Mutations in a nanobody modelled against a bacterial DUF6883 domain

The starting design was a nanobody whose three binding loops, CDR1 to CDR3, rested on a bacterial DUF6883 domain-containing protein. Its CDR3 ran alongside a short strand of the target, while CDR1 and CDR2 lay against a neighbouring helix. All structures and binding outcomes here were computed, and no measured affinities support them.

Target sequence: MPNASEAEVPEAKIVRYLLNPNHRSGKSKAQFFLRHGFRSEEWAKLATALLQHASENEVTRREPTPLGERFVIDGLIALADGSTAMLRVVWFIETGETIARLATAYPVRSKRTTQ

Starting nanobody: EVQLQASGGGLVQAGGSLRLSCAASGSTSGIWTMAWYRQSPGKERELVAKSFLASTSYADSVKGRFTISNDAAKNTVDLQMNSLKPEDTAVYYCNAQVADKTVRLSDPIEVWGQGTQVTVSS

Backbone model:
Amino acid sequence: MPNASEAEVPEAKIVRYLLNPNHRSGKSKAQFFLRHGFRSEEWAKLATALLQHASENEVTRREPTPLGERFVIDGLIALADGSTAMLRVVWFIETGETIARLATAYPVRSKRTTQ
Amino acid sequence: EVQLQASGGGLVQAGGSLRLSCAASGSTSGIWTMAWYRQSPGKERELVAKSFLASTSYADSVKGRFTISNDAAKNTVDLQMNSLKPEDTAVYYCNAQVADKTVRLSDPIEVWGQGTQVTVSS
Repeated sequence: MPNASEAEVPEAKIVRYLLNPNHRSGKSKAQFFLRHGFRSEEWAKLATALLQHASENEVTRREPTPLGERFVIDGLIALADGSTAMLRVVWFIETGETIARLATAYPVRSKRTTQ
Repeated sequence: EVQLQASGGGLVQAGGSLRLSCAASGSTSGIWTMAWYRQSPGKERELVAKSFLASTSYADSVKGRFTISNDAAKNTVDLQMNSLKPEDTAVYYCNAQVADKTVRLSDPIEVWGQGTQVTVSS
């Protein structure tokens, strides 16, 4: 992801969306993070975990939109309860900007290895 | 806005134990990591132990002897120091990384507590 070290996660994205079990479109995402020990009273811990995930993993997919570009990053994340999940995190860079901002995050199925 | 209060330092014989405690107060919801550093005379301040979520990390010189632990309900981070050696003699500092309204890894706000002296006699 371009300029990953300057990526931003605002408090509002965490508190009002990813940790908000009453959010119209984010309820299941919030239930996941809350179930795994994240708390709104400690919002910066989730924000930082998502930023570290972006710095440690390659971009899986880039998706152009009329307003900018989405960067999809799939990778393992350590959760607040000590468990691990495969997490898809989506970042957005607005046309004309250089700073990625968090769009969404949610668990995805780990790829099963068959031998 | 965030204040850190460290305690628990003192004089101890080699092989002994001490427990340092750091209490955070103020706007603590923005804290995302807490750590202990130390500084001996004539040396640079060094990271001793760091706590982030369920993850901990340690300087090689203290692994197996020191344990960092969090208590989120009390907003404290403790450092249990066992099997102390004279080379552990230093001023120990508590540190927190804090966000205001936005987290950006390249420019964290850092807060430091007052140091607490640990002296290990041979």

Residues are numbered sequentially along each chain, without an antibody numbering scheme. Binder K101, V103 and S106 made backbone hydrogen bonds with target E11, V9 and S5, respectively, and binder R104 formed a salt bridge with target E8. Binder W32, F52, L53 and L105 covered the helix between target A44 and Q52. Each design was compared with the template, the best sequence up to that point, which changed only where stated.

Design 1 combined L53K in CDR2 with K101M in CDR3 and was a far poorer predicted binder. It had no reliable pose. L53 had rested against target F38, K45 and A80, where a lysine would plausibly be repelled by K45. Methionine also removed a positive charge near target E11, so either mutation could have been responsible.

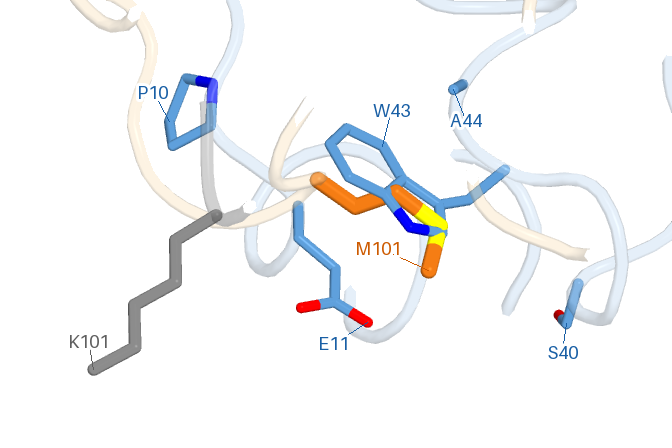
K101M overlaid on the template pose near target E11 and W43, with the old side chain gray, the new one orange and target residues blue. These views use one predicted model apiece and draw its polar contacts as dashes; a bond that most other predictions lack is treated as absent in the text.

Design 2, with F52L and D100K, was predicted to bind much worse. The ring of F52 had covered target T48, A49 and Q52, a surface that leucine may fill less well, whereas D100 had only grazed target E11 and W43. No dependable pose emerged to show the new contacts.

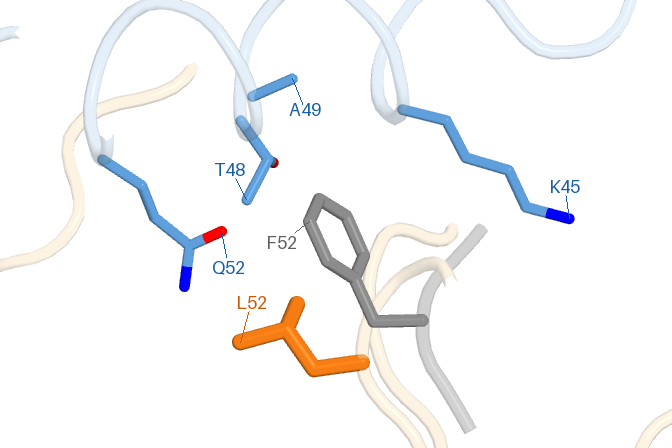
F52L beside target K45, T48, A49 and Q52.

Design 3 paired G30M in CDR1 with K101R, and computed binding fell sharply. The model could not place this nanobody with confidence. G30 had lain at the edge of target W43 and A44, and K101 had bonded to target E11 through its backbone, which arginine could also do. These contacts did not explain the loss.

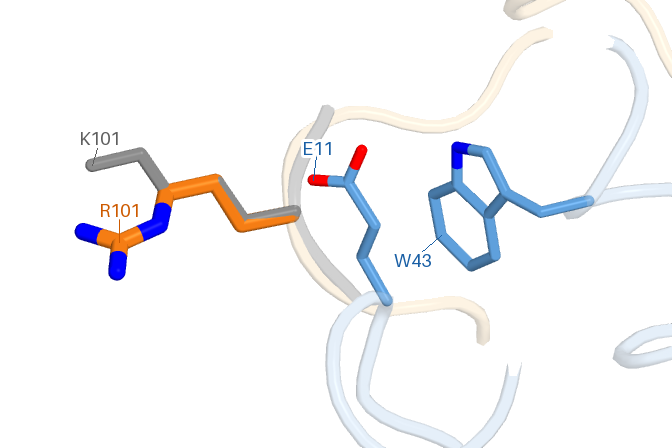
K101R beside target E11 and W43.

Design 4 introduced T33E and Q97E and came out far behind in the prediction. Neither original residue had touched the target consistently, and the new pose was uncertain. The added negative charges may have disturbed the loops or opposed the target's glutamate-rich surface.

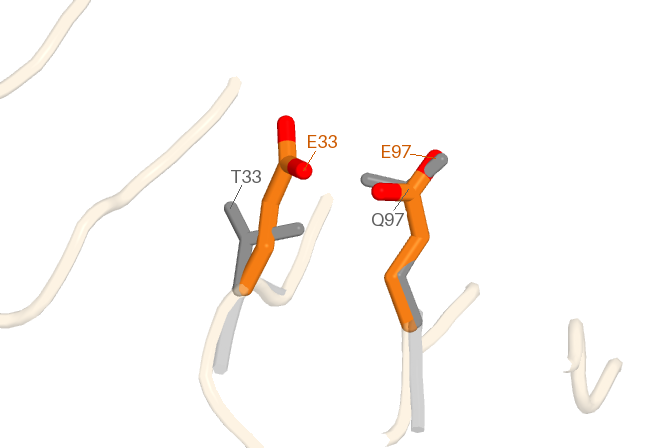
T33E and Q97E overlaid on the template pose, with no target residue close enough to draw.

Design 5, carrying F52Y, K101R and I109R, was a better predicted binder and became the template. Y52 stayed against target T48 and Q52, and added hydrogen bonds to T48 and the backbone of A49, as its hydroxyl allows. R101 kept the backbone bond to target E11, position 109 remained off the interface, and binder V103 lost contact with target A44. The tyrosine offered the most visible explanation, although its effect was not isolated.

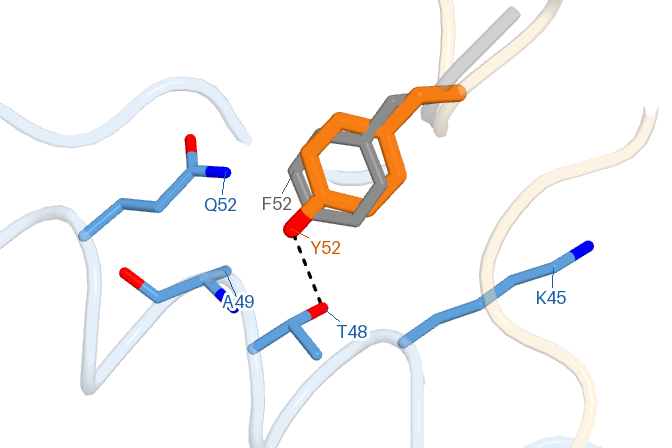
F52Y beside target K45, T48, A49 and Q52.

Design 6 made the mutations W32Y and R109D, and computed binding dropped steeply, leaving no trustworthy pose. W32 had spread across target A44, K45 and T48, which the smaller tyrosine ring might cover less fully. Position 109 had made no lasting contact, but its charge reversal could also have mattered.

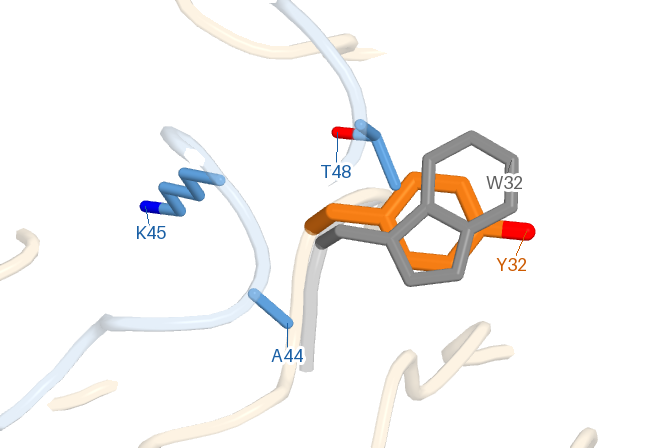
W32Y overlaid on the template pose near target A44, K45 and T48.

Design 7, with Y52V and T102K, was a much poorer predicted binder and did not dock convincingly. Valine lacks both the ring and the hydroxyl with which Y52 had engaged the helix. Lysine replaced a compact threonine that had sat against target E8 and P10, and may have fitted poorly despite the nearby acid.

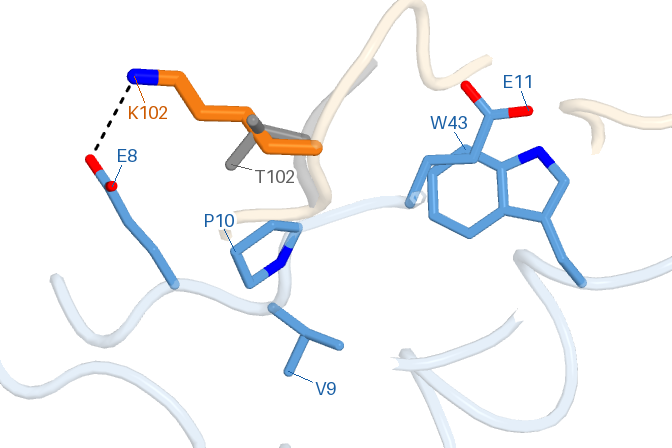
T102K beside target E8, V9, P10 and E11.

Design 8 contained V103S alone, was predicted to bind better, and replaced the template. Serine retained the backbone bond to target V9 and the contact with target W43, but gave up valine's contacts with target A47 and L51. Binder Y52 also lost its hydrogen bond to target T48. The contacts therefore did not account for the gain.

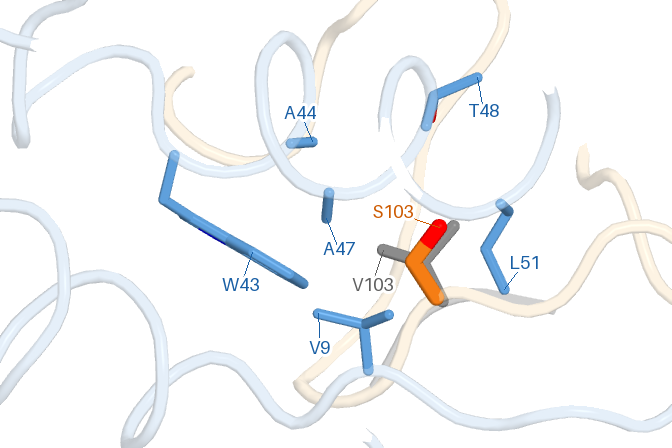
V103S among target V9, W43, A47 and L51.

Design 9 combined S29R with S103T, and computed binding went down. R29 stayed against target E41 and added a salt bridge to target E11 and a hydrogen bond to the backbone of target S40. T103 regained target A47 and L51, much like the earlier valine. A richer set of contacts thus did not guarantee a better prediction.

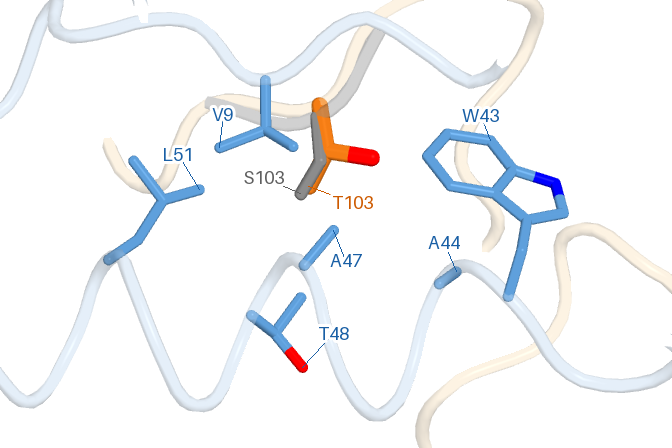
S103T among target V9, W43, A47 and L51.

Design 10, carrying I31S and Y52F, fell far behind in the prediction and had no reliable pose. Phenylalanine removed the hydroxyl from a residue that had been hydrogen bonding to the backbone of target K45 and A49. I31 had only brushed target A44 and K45, but may have helped shape CDR1.

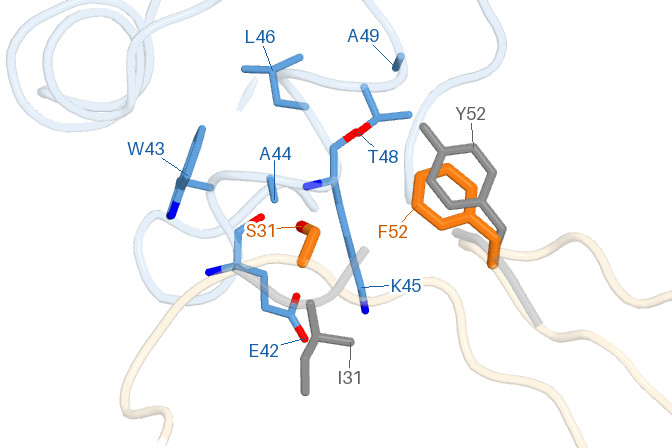
Y52F and I31S overlaid on the template pose near target A44, K45, T48 and A49.

Design 11 introduced Q97K and D100P, came out ahead in the prediction, and became the template. K97 stayed clear of the target, like the glutamine before it, and P100 came just within reach of target W43. Elsewhere, binder R101 gained a salt bridge with target E11, binder S29 a hydrogen bond to target W43, and binder L105 a backbone bond to target S5. The benefit was probably indirect: proline can stiffen a loop, and both mutations made the binder more positive near an acidic surface.

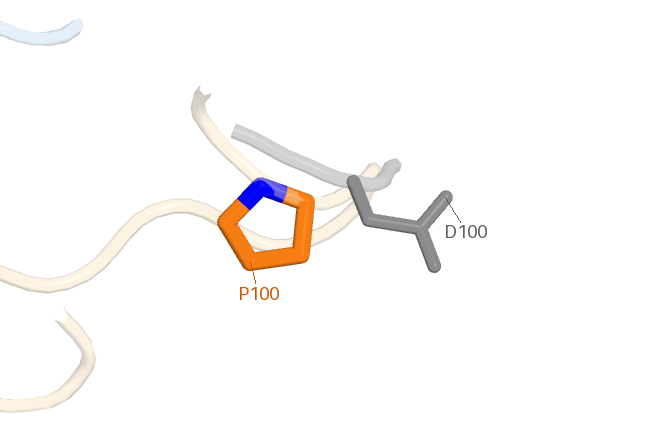
D100P, with no target residue close enough to draw.

Design 12, with G30Y and P100Y, was predicted to bind far worse. Y30 reached beyond the glycine to lie against target E11 and W43 and hydrogen bond to E11, while Y100 remained marginal. Binder S29 lost its hydrogen bond to target W43. That loss, or removal of the proline's constraint, may have outweighed the new contacts.

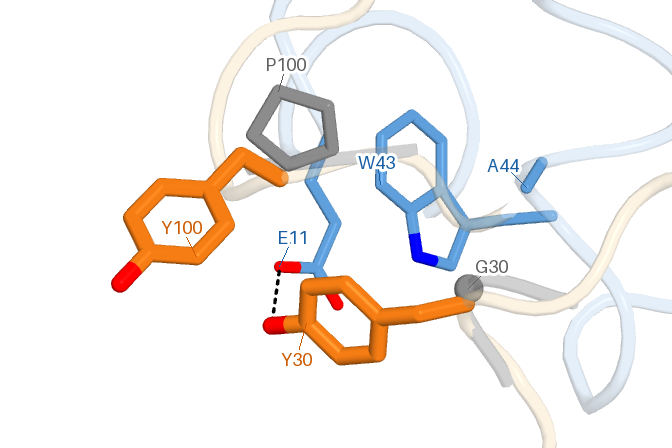
G30Y and P100Y near target E11, W43 and A44.

Design 13 combined Y52F, R101G and S103V, and computed binding decreased greatly. Its pose was uncertain. The mutations removed the hydroxyl facing the helix, eliminated the side chain that paired with target E11, and reversed the favorable serine substitution. Their separate costs could not be distinguished.

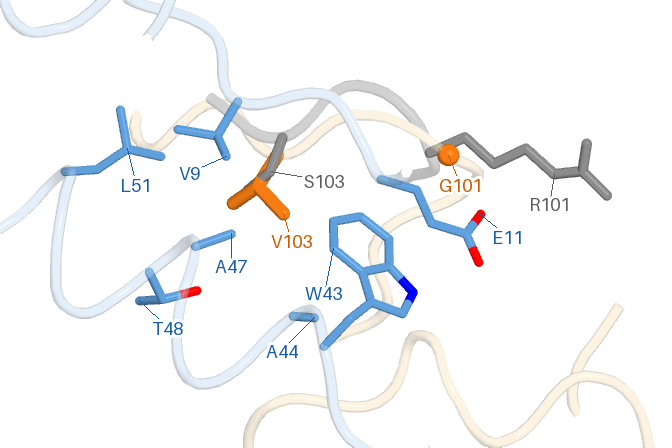
S103V and R101G near target V9, E11, W43 and L51.

Design 14, bearing Y52F, S103Y and S106T, was a far poorer predicted binder. Y103 kept the bond to target V9, spread over target W43, A47, T48 and L51, and hydrogen bonded to T48. However, F52 lost the bonds to the helix backbone, and T106 lost serine's hydrogen bonds to target S5 and E6. Binder L105 and S29 also let go of their bonds to target S5 and W43. These losses probably outweighed the added packing and a new salt bridge from binder R104 to target E6.

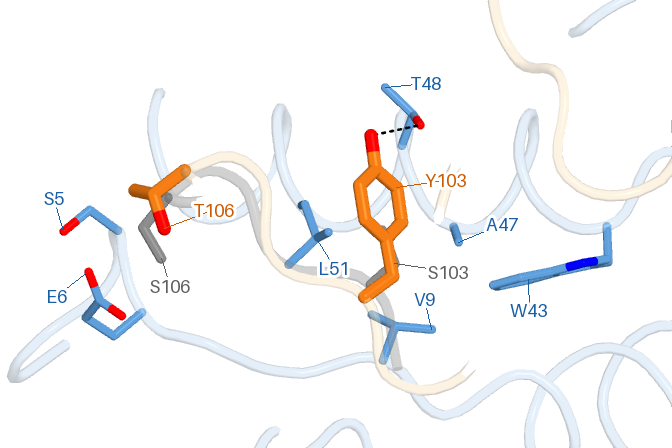
S103Y and S106T near target S5, E6, W43, T48 and L51.

Design 15 paired S29A with S103D and was predicted to bind much worse. The nanobody adopted a different pose, in which neither position held a steady contact. Alanine could not supply the side-chain hydrogen bond of S29 to target W43, and aspartate would have put a charge against a largely nonpolar patch in the old pose.

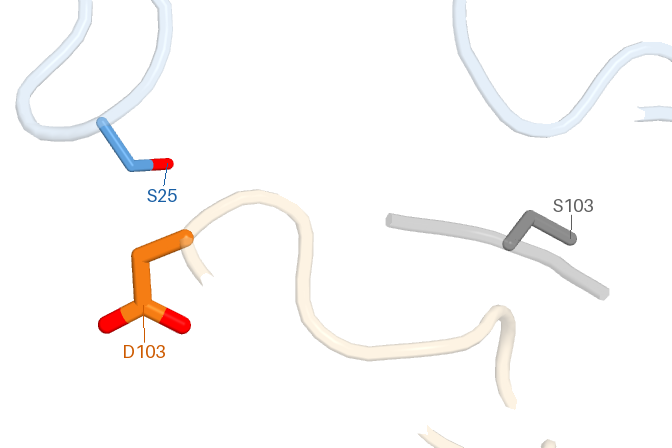
S103D near target S25, with the template binder overlaid on the new pose.

Design 16 contained only S103G, and computed binding went down substantially. Glycine kept the backbone bond to target V9 but no longer touched target W43. Despite some new contacts elsewhere, binder T102 lost target E8, and binder Y52 and L105 lost their bonds to the backbone of target K45 and S5. A side chain here may be needed to meet W43 and steady the loop.

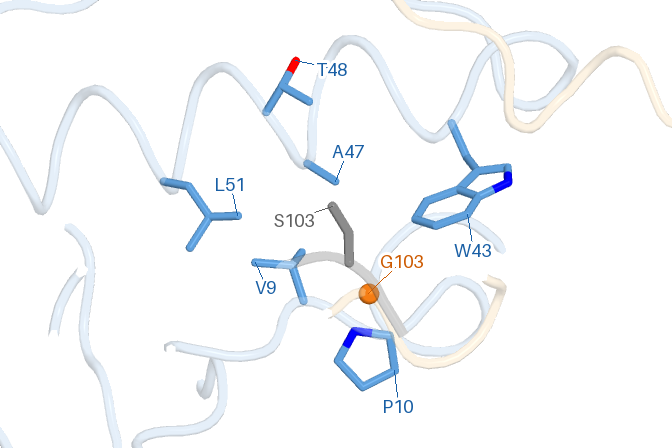
S103G among target V9, W43, A47 and L51.

Design 17, with G30R and A99G, came out far behind in the prediction, with no settled pose. Glycine removed the methyl group that A99 had placed against target W43 and may have loosened CDR3. Arginine added bulk and charge where G30 had scarcely reached target W43 and A44.

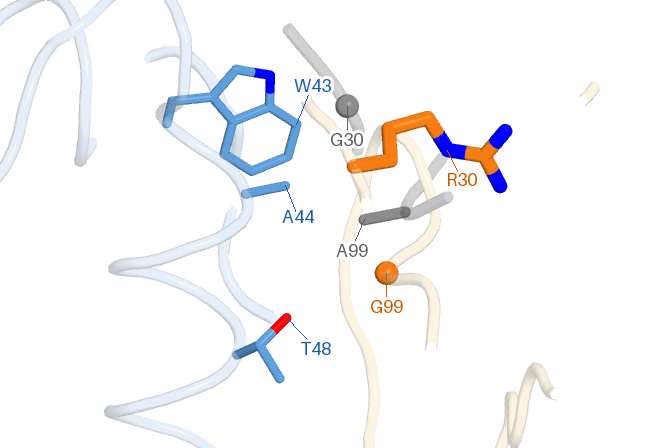
G30R and A99G near target W43, A44 and T48.

Design 18 carried A99W and R104S and was a much poorer predicted binder. It could not be positioned reliably. Tryptophan may have been too large for the space alanine occupied beside target W43, and serine could not replace the salt bridge from R104 to target E8.

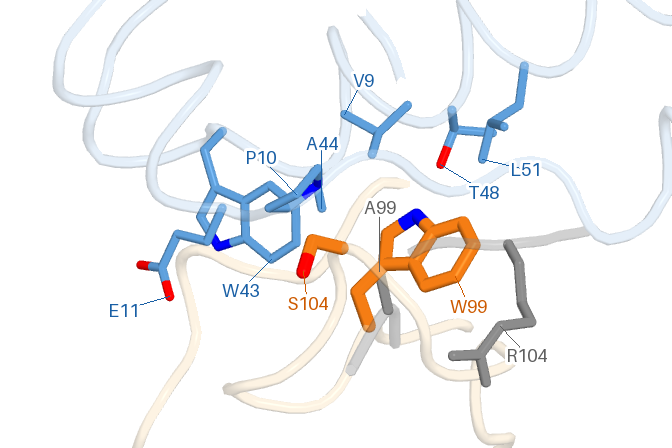
R104S and A99W overlaid on the template pose near target V9, P10, E11 and W43.

Design 19 combined G30Q with S103W, was predicted to bind better, and became the template. Q30 remained peripheral, like the glycine. W103 preserved the backbone bond to target V9, extended serine's packing from target W43 to A47 and L51, and hydrogen bonded to target T48. Binder R104 also gained contact with target E6. The indole's combination of a broad nonpolar face and a hydrogen-bond donor was the likelier source of the gain, although it was not tested alone.

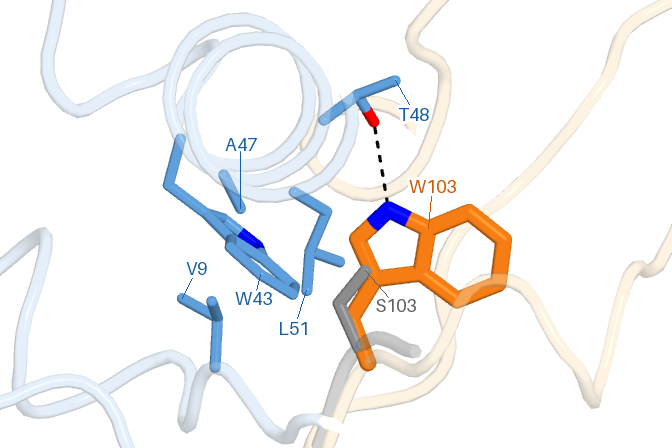
S103W among target V9, W43, A47, T48 and L51.

Design 19 was the best overall, with a confidently modelled interface and far better predicted binding than the start. It had accumulated G30Q, F52Y, Q97K, D100P, K101R, V103W and I109R.

Final nanobody: EVQLQASGGGLVQAGGSLRLSCAASGSTSQIWTMAWYRQSPGKERELVAKSYLASTSYADSVKGRFTISNDAAKNTVDLQMNSLKPEDTAVYYCNAKVAPRTWRLSDPREVWGQGTQVTVSS

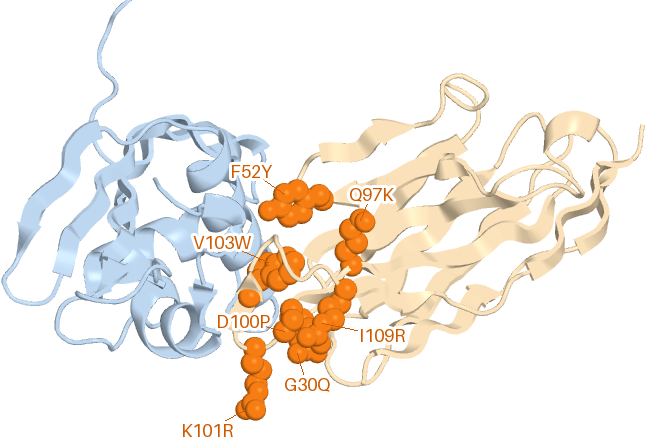
The final complex, with the target pale blue, the binder pale orange and side chains that differ from the start shown as orange spheres.

The predictions favored a binder whose CDR3 backbone paired with target S5, V9 and E11, supported by R101 and R104 beside the target's glutamates and by S106 bonding to target S5 and E6. On the helix, they favored a broad aromatic at binder position 32, tyrosine at 52, and leucines at 53 and 105. Around target W43, the preferred binder residues were serine at 29, a small alanine at 99 and tryptophan at 103. Serine also outperformed valine and glycine at 103, so size alone did not explain that position. Away from the main contacts, the best design had proline at 100 and positive residues at 97 and 109.

The predictions argued against glycine at binder position 103 and, less directly, against added acidic residues, loss of the hydroxyl at 52, and methionine, tyrosine or arginine at 30. Those latter mutations always came with others, so the preferences remain tentative.